The target is the archaeal twitching motility protein PilT.

Target sequence: MSSKEPTKAPLPRGVIIDANVLFIPFQFGVNLTESLRELLGEGVEIIVPSSVIDELERLPGEDWRKRAALKLARRFRIVRTEGKGDRAILELAKRLKLPVVTQDKELKKRLKAEGIKVITLRERSYFVFI

Starting nanobody, numbered sequentially like the target: EVQLVESGGGLVQPGGSLRLSCAASGRTFNVIEYGWFRQAPGKGRELVASIFTVYGITYYPDSVEGRFTISRDNAKRMVYLQMNSLRAEDTAVYYCAAVEPTESPSSFDYWGQGTQVTVSS

The predicted pose of the binder on its target:
Amino acid sequence: MSSKEPTKAPLPRGVIIDANVLFIPFQFGVNLTESLRELLGEGVEIIVPSSVIDELERLPGEDWRKRAALKLARRFRIVRTEGKGDRAILELAKRLKLPVVTQDKELKKRLKAEGIKVITLRERSYFVFI
Amino acid sequence: EVQLVESGGGLVQPGGSLRLSCAASGRTFNVIEYGWFRQAPGKGRELVASIFTVYGITYYPDSVEGRFTISRDNAKRMVYLQMNSLRAEDTAVYYCAAVEPTESPSSFDYWGQGTQVTVSS
């Protein structure tokens, strides 16, 4: 007895990521596309809020890994957001009714308080709902 | 542990081309980034190309952008540096380097012995 595809609710068509998630491939070697599709299904689209692009561009220094994160972000769907930081992510997630990937404890709490599904990286290797 | 061995260096005329190879062995499955560095006499080591193993994203400093190309052959465990339109200032010892997963992405853990490239008329 084994479950081949434990689909309890409709799988989301998209997932929103915060700025720190864009560094995960370059820190831990995790392919976001493959790993999130493993959790969410092949049809899932990774969404980058425009505020996340702005945040990355404001980071100090000319680290080539910052440039890699920006190049990666441009391979995903960028969606315009109003505002900055956690507020912009929260507003987008509510408007699109999509889960958010984040490692940030405070953002996790705010998202959960609004009934938004939260995904996080475990063991520097795979994503899970929390 | 990862071992890196460079080859393909030599003497080449200005405007010429050269392809460097880096053979990687050992526990290469943990490597998340390969880089090519160069060091001219009396100067520090300078990154000239890097490639991330995930997504294949590359980086080049302005001094070599458009002239140098880094690539990988994962099946052969090889990393390459194609150098075109070579100039005298490209003369240096070229090193292959690799990094494993880290919280701080600023340093390379493994280095080859280097291969000399001399651009001279």

All structures and effects described here come from computation, not experiment.

## Mutant 1: position 106

The binder receives glycine in place of Ser106, and predicted affinity is maintained. Either residue only grazes target Arg65. Binder Thr102 and Glu103 lose contacts with target Gln27 and Phe28 at no evident cost. The starting design remains the current lead.

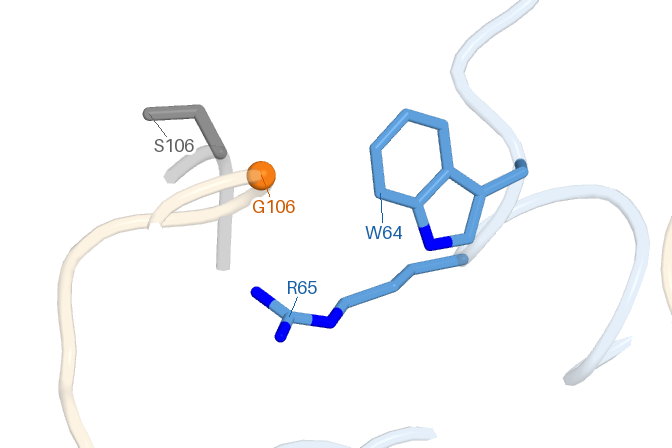
Glycine (orange) in place of Ser106 (gray), with target Trp64 and Arg65 (blue). Each close-up shows one of several predicted models, with close polar atoms joined by dashes; the discussion ignores those that don't recur across predictions.

## Mutant 2: position 55

Aspartate in place of Tyr55 seems to hurt predicted binding badly. In CDR2, the tyrosine lies against target Pro25, Asn31, Leu72 and Phe76, and hydrogen-bonds to Asn31, Thr33 and the Leu32 and Thr33 backbone. Aspartate yields no reliable complex, plausibly because a short, charged side chain cannot fill this partly hydrophobic site.

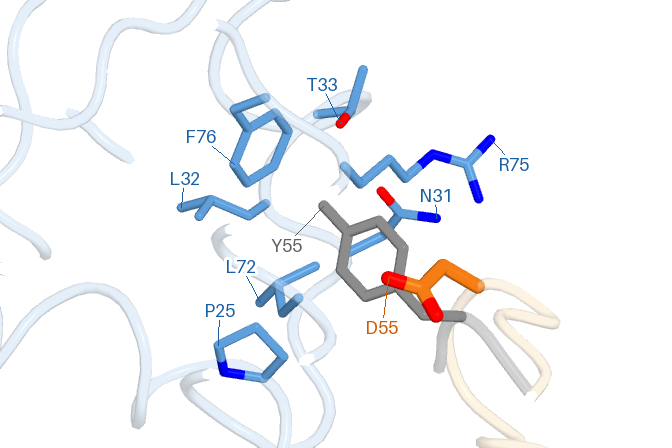
Aspartate in place of Tyr55, with target Pro25, Asn31, Thr33 and Leu72.

## Mutant 3: position 58

Valine in place of Thr58 is neutral for predicted binding and is not retained. Both residues hydrogen-bond to target Lys71 through their backbone, so the threonine hydroxyl appears dispensable.

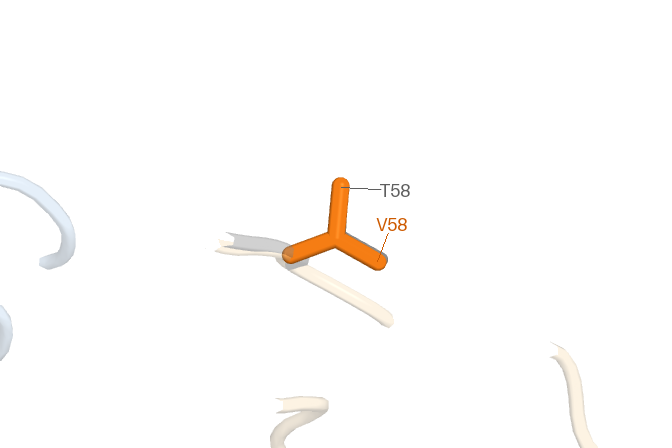
Valine in place of Thr58, with no target residue near enough to show.

## Mutant 4: position 55

With phenylalanine in place of Tyr55, computed affinity falls far below that of the current lead. No dependable pose emerges, although only a hydroxyl has been removed. The ring alone seems insufficient, which points to the tyrosine's hydrogen bonds around target Asn31 and Thr33.

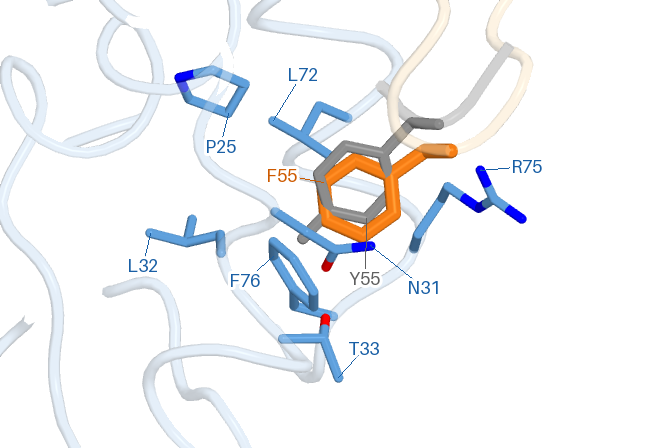
Phenylalanine in place of Tyr55, with target Pro25, Asn31, Thr33 and Leu72.

## Mutant 5: positions 102 and 104

With tyrosine in place of Thr102 and threonine in place of Ser104, the binder is predicted to grip the target better. Tyr102, in CDR3, keeps the main-chain hydrogen bond to target Gln27, adds packing and further bonding there, and bonds to the backbone of target Phe26. Position 104 makes no lasting contact before or after. The contacts suggest that the larger tyrosine is responsible, but neither replacement is tested alone. Both enter the current lead.

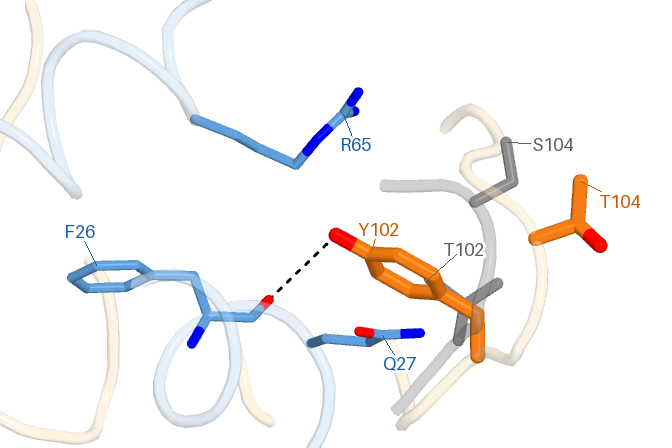
Tyrosine in place of Thr102 and threonine in place of Ser104, with target Phe26, Gln27 and Arg65.

## Mutant 6: position 101

Methionine in place of Pro101 makes, by the model's reckoning, a much weaker binder. Proline rests against target Phe28, whereas methionine only brushes Gln27 and Phe28. Binder Ile32, Val54 and Tyr102 also lose contacts, so the rigid proline may hold CDR3 in a shape that fits.

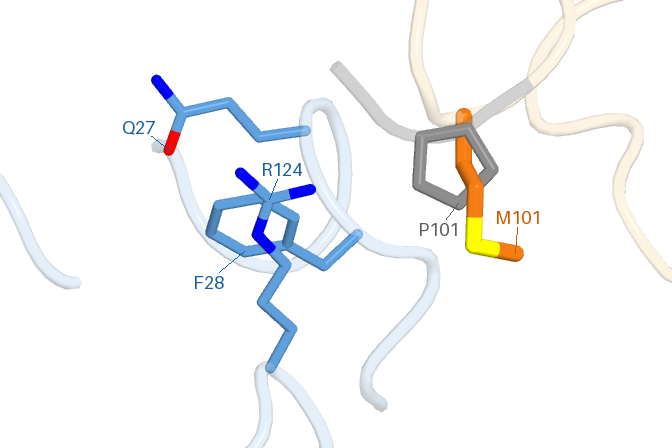
Methionine in place of Pro101, with target Gln27, Phe28 and Arg124.

## Mutant 7: positions 55 and 58

This mutant carries asparagine in place of Tyr55 and alanine in place of Thr58, and predicted affinity worsens sharply. Neither new residue keeps a stable contact, and binder Ile57 loses target Phe26 and Ala68. Asparagine can form hydrogen bonds but probably lacks tyrosine's reach and bulk, though the alanine may share the blame.

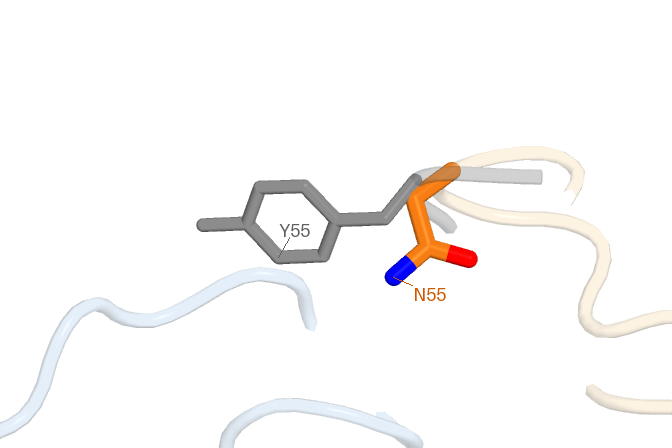
Asparagine in place of Tyr55, with the old binder overlaid on the new pose and no target residue near enough to show.

## Mutant 8: positions 102 and 108

Isoleucine in place of Tyr102, with tyrosine in place of Phe108, seems very damaging in the model. Ile102 gives up the bonds to target Phe26 and Gln27 and only skims Arg124. Tyr108 scarcely reaches target Trp64, against which phenylalanine packed. Both sites deteriorate, so the loss cannot be assigned to either.

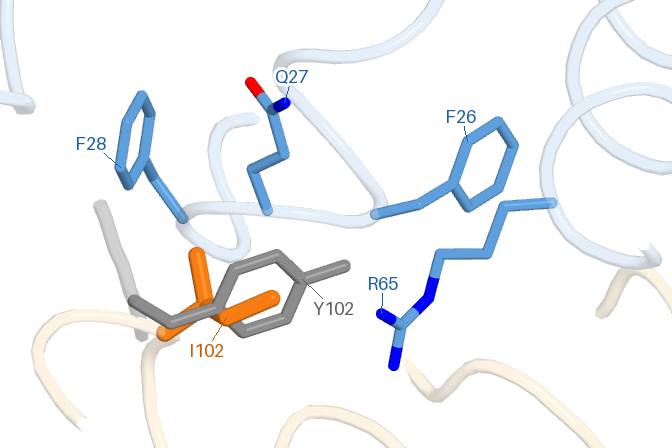
Isoleucine in place of Tyr102, with target Phe26, Gln27, Phe28 and Arg65.

## Mutant 9: positions 33 and 57

Leucine in place of Glu33, together with valine in place of Ile57, greatly hurts predicted binding. Leucine lies against target Trp64 but cannot reproduce glutamate's hydrogen bond to it. The shorter valine keeps target Phe26, Ala68 and Lys71 while losing Leu72 and Arg75. Either the missing polar bond or the thinner packing could be responsible.

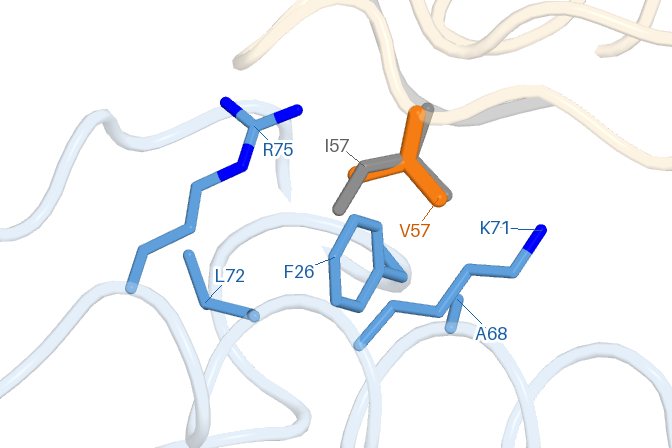
Valine in place of Ile57, with target Phe26, Ala68, Lys71, Leu72 and Arg75.

## Mutant 10: position 59

With aspartate in place of Tyr59, computed affinity rises above that of the current lead. Aspartate preserves the packing against target Trp64 and Arg67 and adds salt bridges to Arg67 and Lys71. A negative charge appears well suited to this basic helical face. The replacement is carried forward.

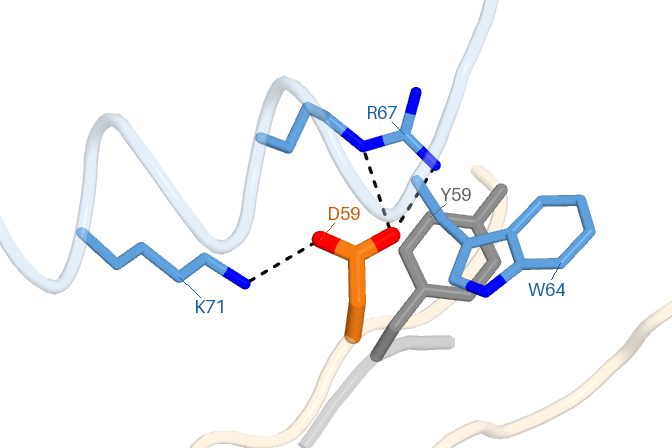
Aspartate in place of Tyr59, with target Trp64, Arg67 and Lys71.

## Mutant 11: position 32

Given valine in place of Ile32, the binder is expected to hold the target more tightly. This CDR1 position shifts from target Gln27 and Gly29 to the aromatic Phe26 and Phe28. Binder Tyr102 trades its hydrogen bond to target Phe26 for packing, and binder Glu103 and Pro105 gain contacts. The slightly smaller hydrophobic side chain may let the loops settle more snugly. Val32 joins the current lead.

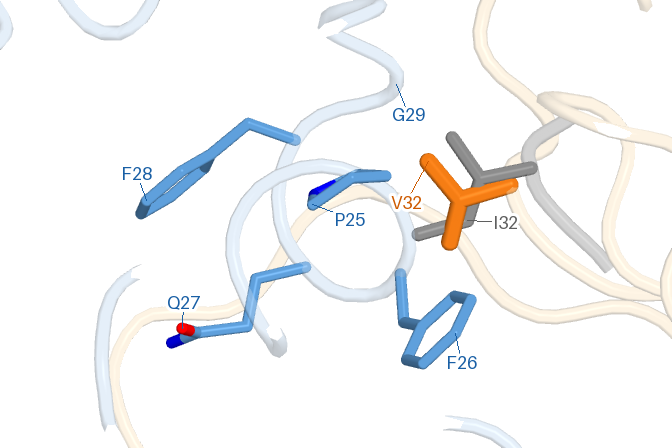
Valine in place of Ile32, with target Phe26, Gln27, Phe28 and Gly29.

## Mutant 12: position 50

Glutamate in place of Ser50 gives a weaker binder, according to the model. Like serine, it hardly meets target Trp64, while binder Asp59 and Pro105 lose target Trp64 and Gly61, respectively. The larger side chain may disturb its neighbors without finding a partner.

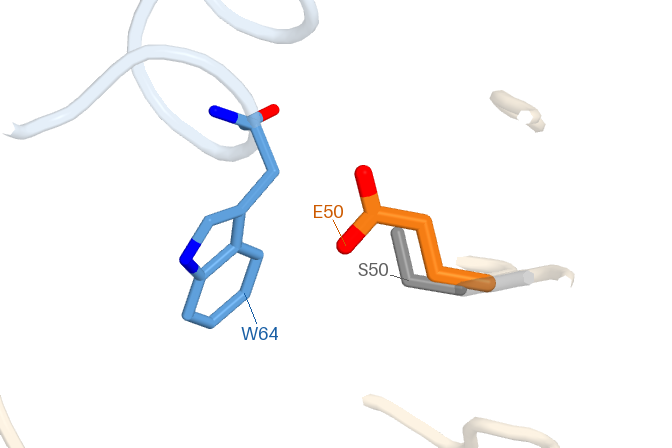
Glutamate in place of Ser50, with target Trp64.

## Mutant 13: position 57

The binder takes tryptophan in place of Ile57, and predicted affinity drops steeply. Isoleucine fits among target Phe26, Ala68, Lys71 and Leu72, whereas tryptophan gives no trustworthy complex. Its double ring is probably too large for the space.

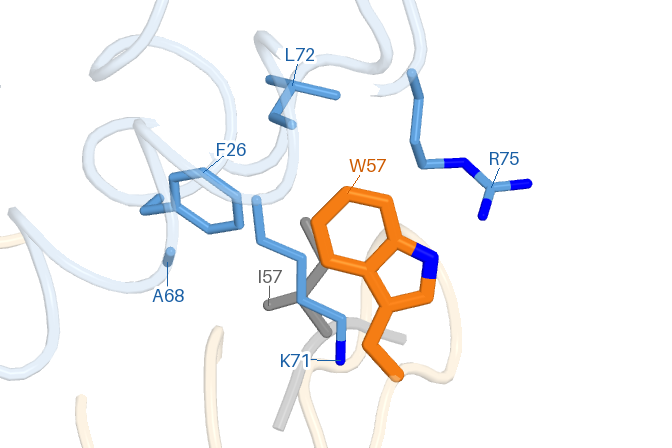
Tryptophan in place of Ile57, with target Phe26, Ala68, Lys71 and Leu72.

## Mutant 14: position 32

Serine in place of Val32 appears to do great harm to modelled binding. It hydrogen-bonds to the backbone of target Phe26 but gives up the packing against Phe26 and Phe28. Since both isoleucine and serine fare worse than valine, this site seems to need a compact hydrophobic group.

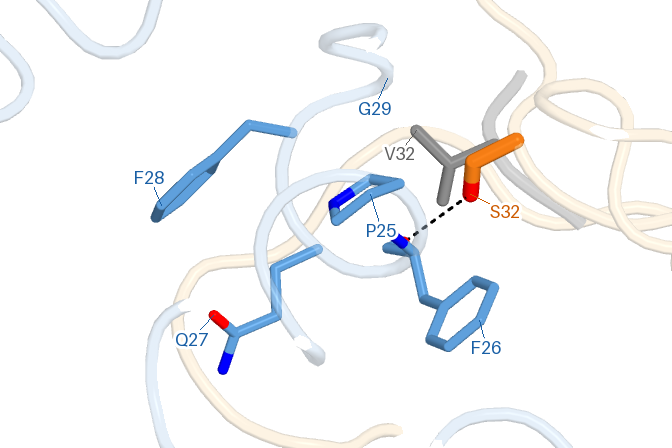
Serine in place of Val32, with target Phe26, Gln27 and Phe28.

## Mutant 15: position 50

Phenylalanine in place of Ser50 hurts predicted binding. The ring gains contact with target Trp64, Arg65 and Ala68, but binder Val32 loses its aromatic partners and binder Glu33 loses its hydrogen bond to target Trp64. As with glutamate, added bulk seems to displace more useful interactions.

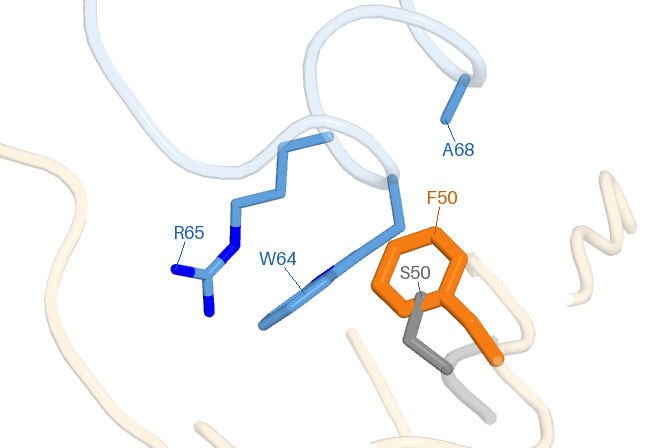
Phenylalanine in place of Ser50, with target Trp64, Arg65 and Ala68.

## Mutant 16: positions 55 and 103

With proline in place of Tyr55 and glutamine in place of Glu103, computed affinity falls far below that of the current lead, and no credible pose is found. Proline lacks tyrosine's reach and hydroxyl, and neutral glutamine cannot keep the salt bridge to target Arg124. Earlier results make the tyrosine's loss a sufficient explanation, leaving the glutamine's effect unresolved.

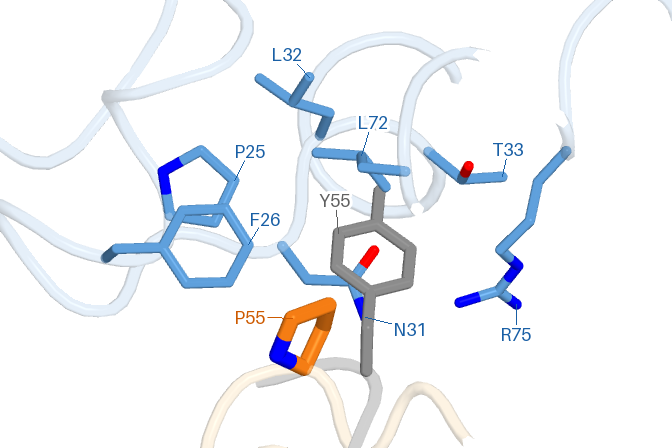
Proline in place of Tyr55, with target Pro25, Asn31, Thr33 and Leu72.

## What the target wants

The best design is mutant 11, which combines Val32, Asp59, Tyr102 and Thr104 and is predicted to bind far better than the starting nanobody.

Final sequence: EVQLVESGGGLVQPGGSLRLSCAASGRTFNVVEYGWFRQAPGKGRELVASIFTVYGITDYPDSVEGRFTISRDNAKRMVYLQMNSLRAEDTAVYYCAAVEPYETPSSFDYWGQGTQVTVSS

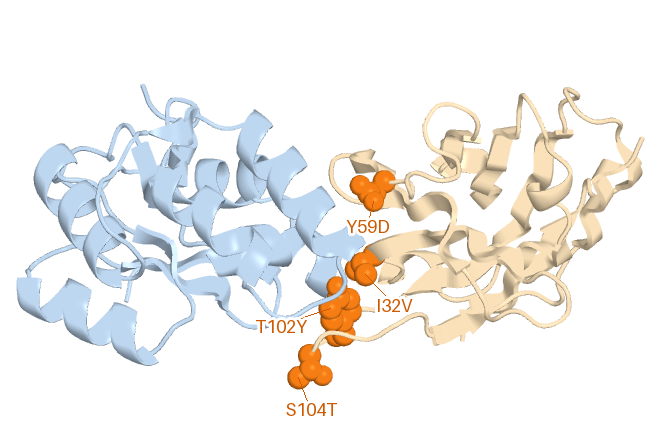
The final complex, with the target pale blue, the binder pale orange and the changed side chains as orange spheres.

In CDR2, the predictions favor tyrosine at binder position 55, where both ring and hydroxyl appear necessary, a medium-sized hydrophobic residue such as isoleucine at 57, and aspartate at 59, facing target Arg67 and Lys71. Around target Phe26, Gln27 and Phe28, they favor valine at binder position 32, proline at 101 and, less certainly, tyrosine at 102.

Binder Glu33 and Glu103 pair with target Arg65 and Arg124 in the final model, and binder Phe108 lies against target Trp64. These seem worth keeping, although none is tested alone. Binder positions 58 and 106 tolerate valine and glycine, respectively.

The predictions argue against replacing Tyr55, adding bulk at 50 or 57, putting polar serine at 32, or exchanging Pro101 for flexible methionine. A new contact offers little if it displaces those the binder already makes.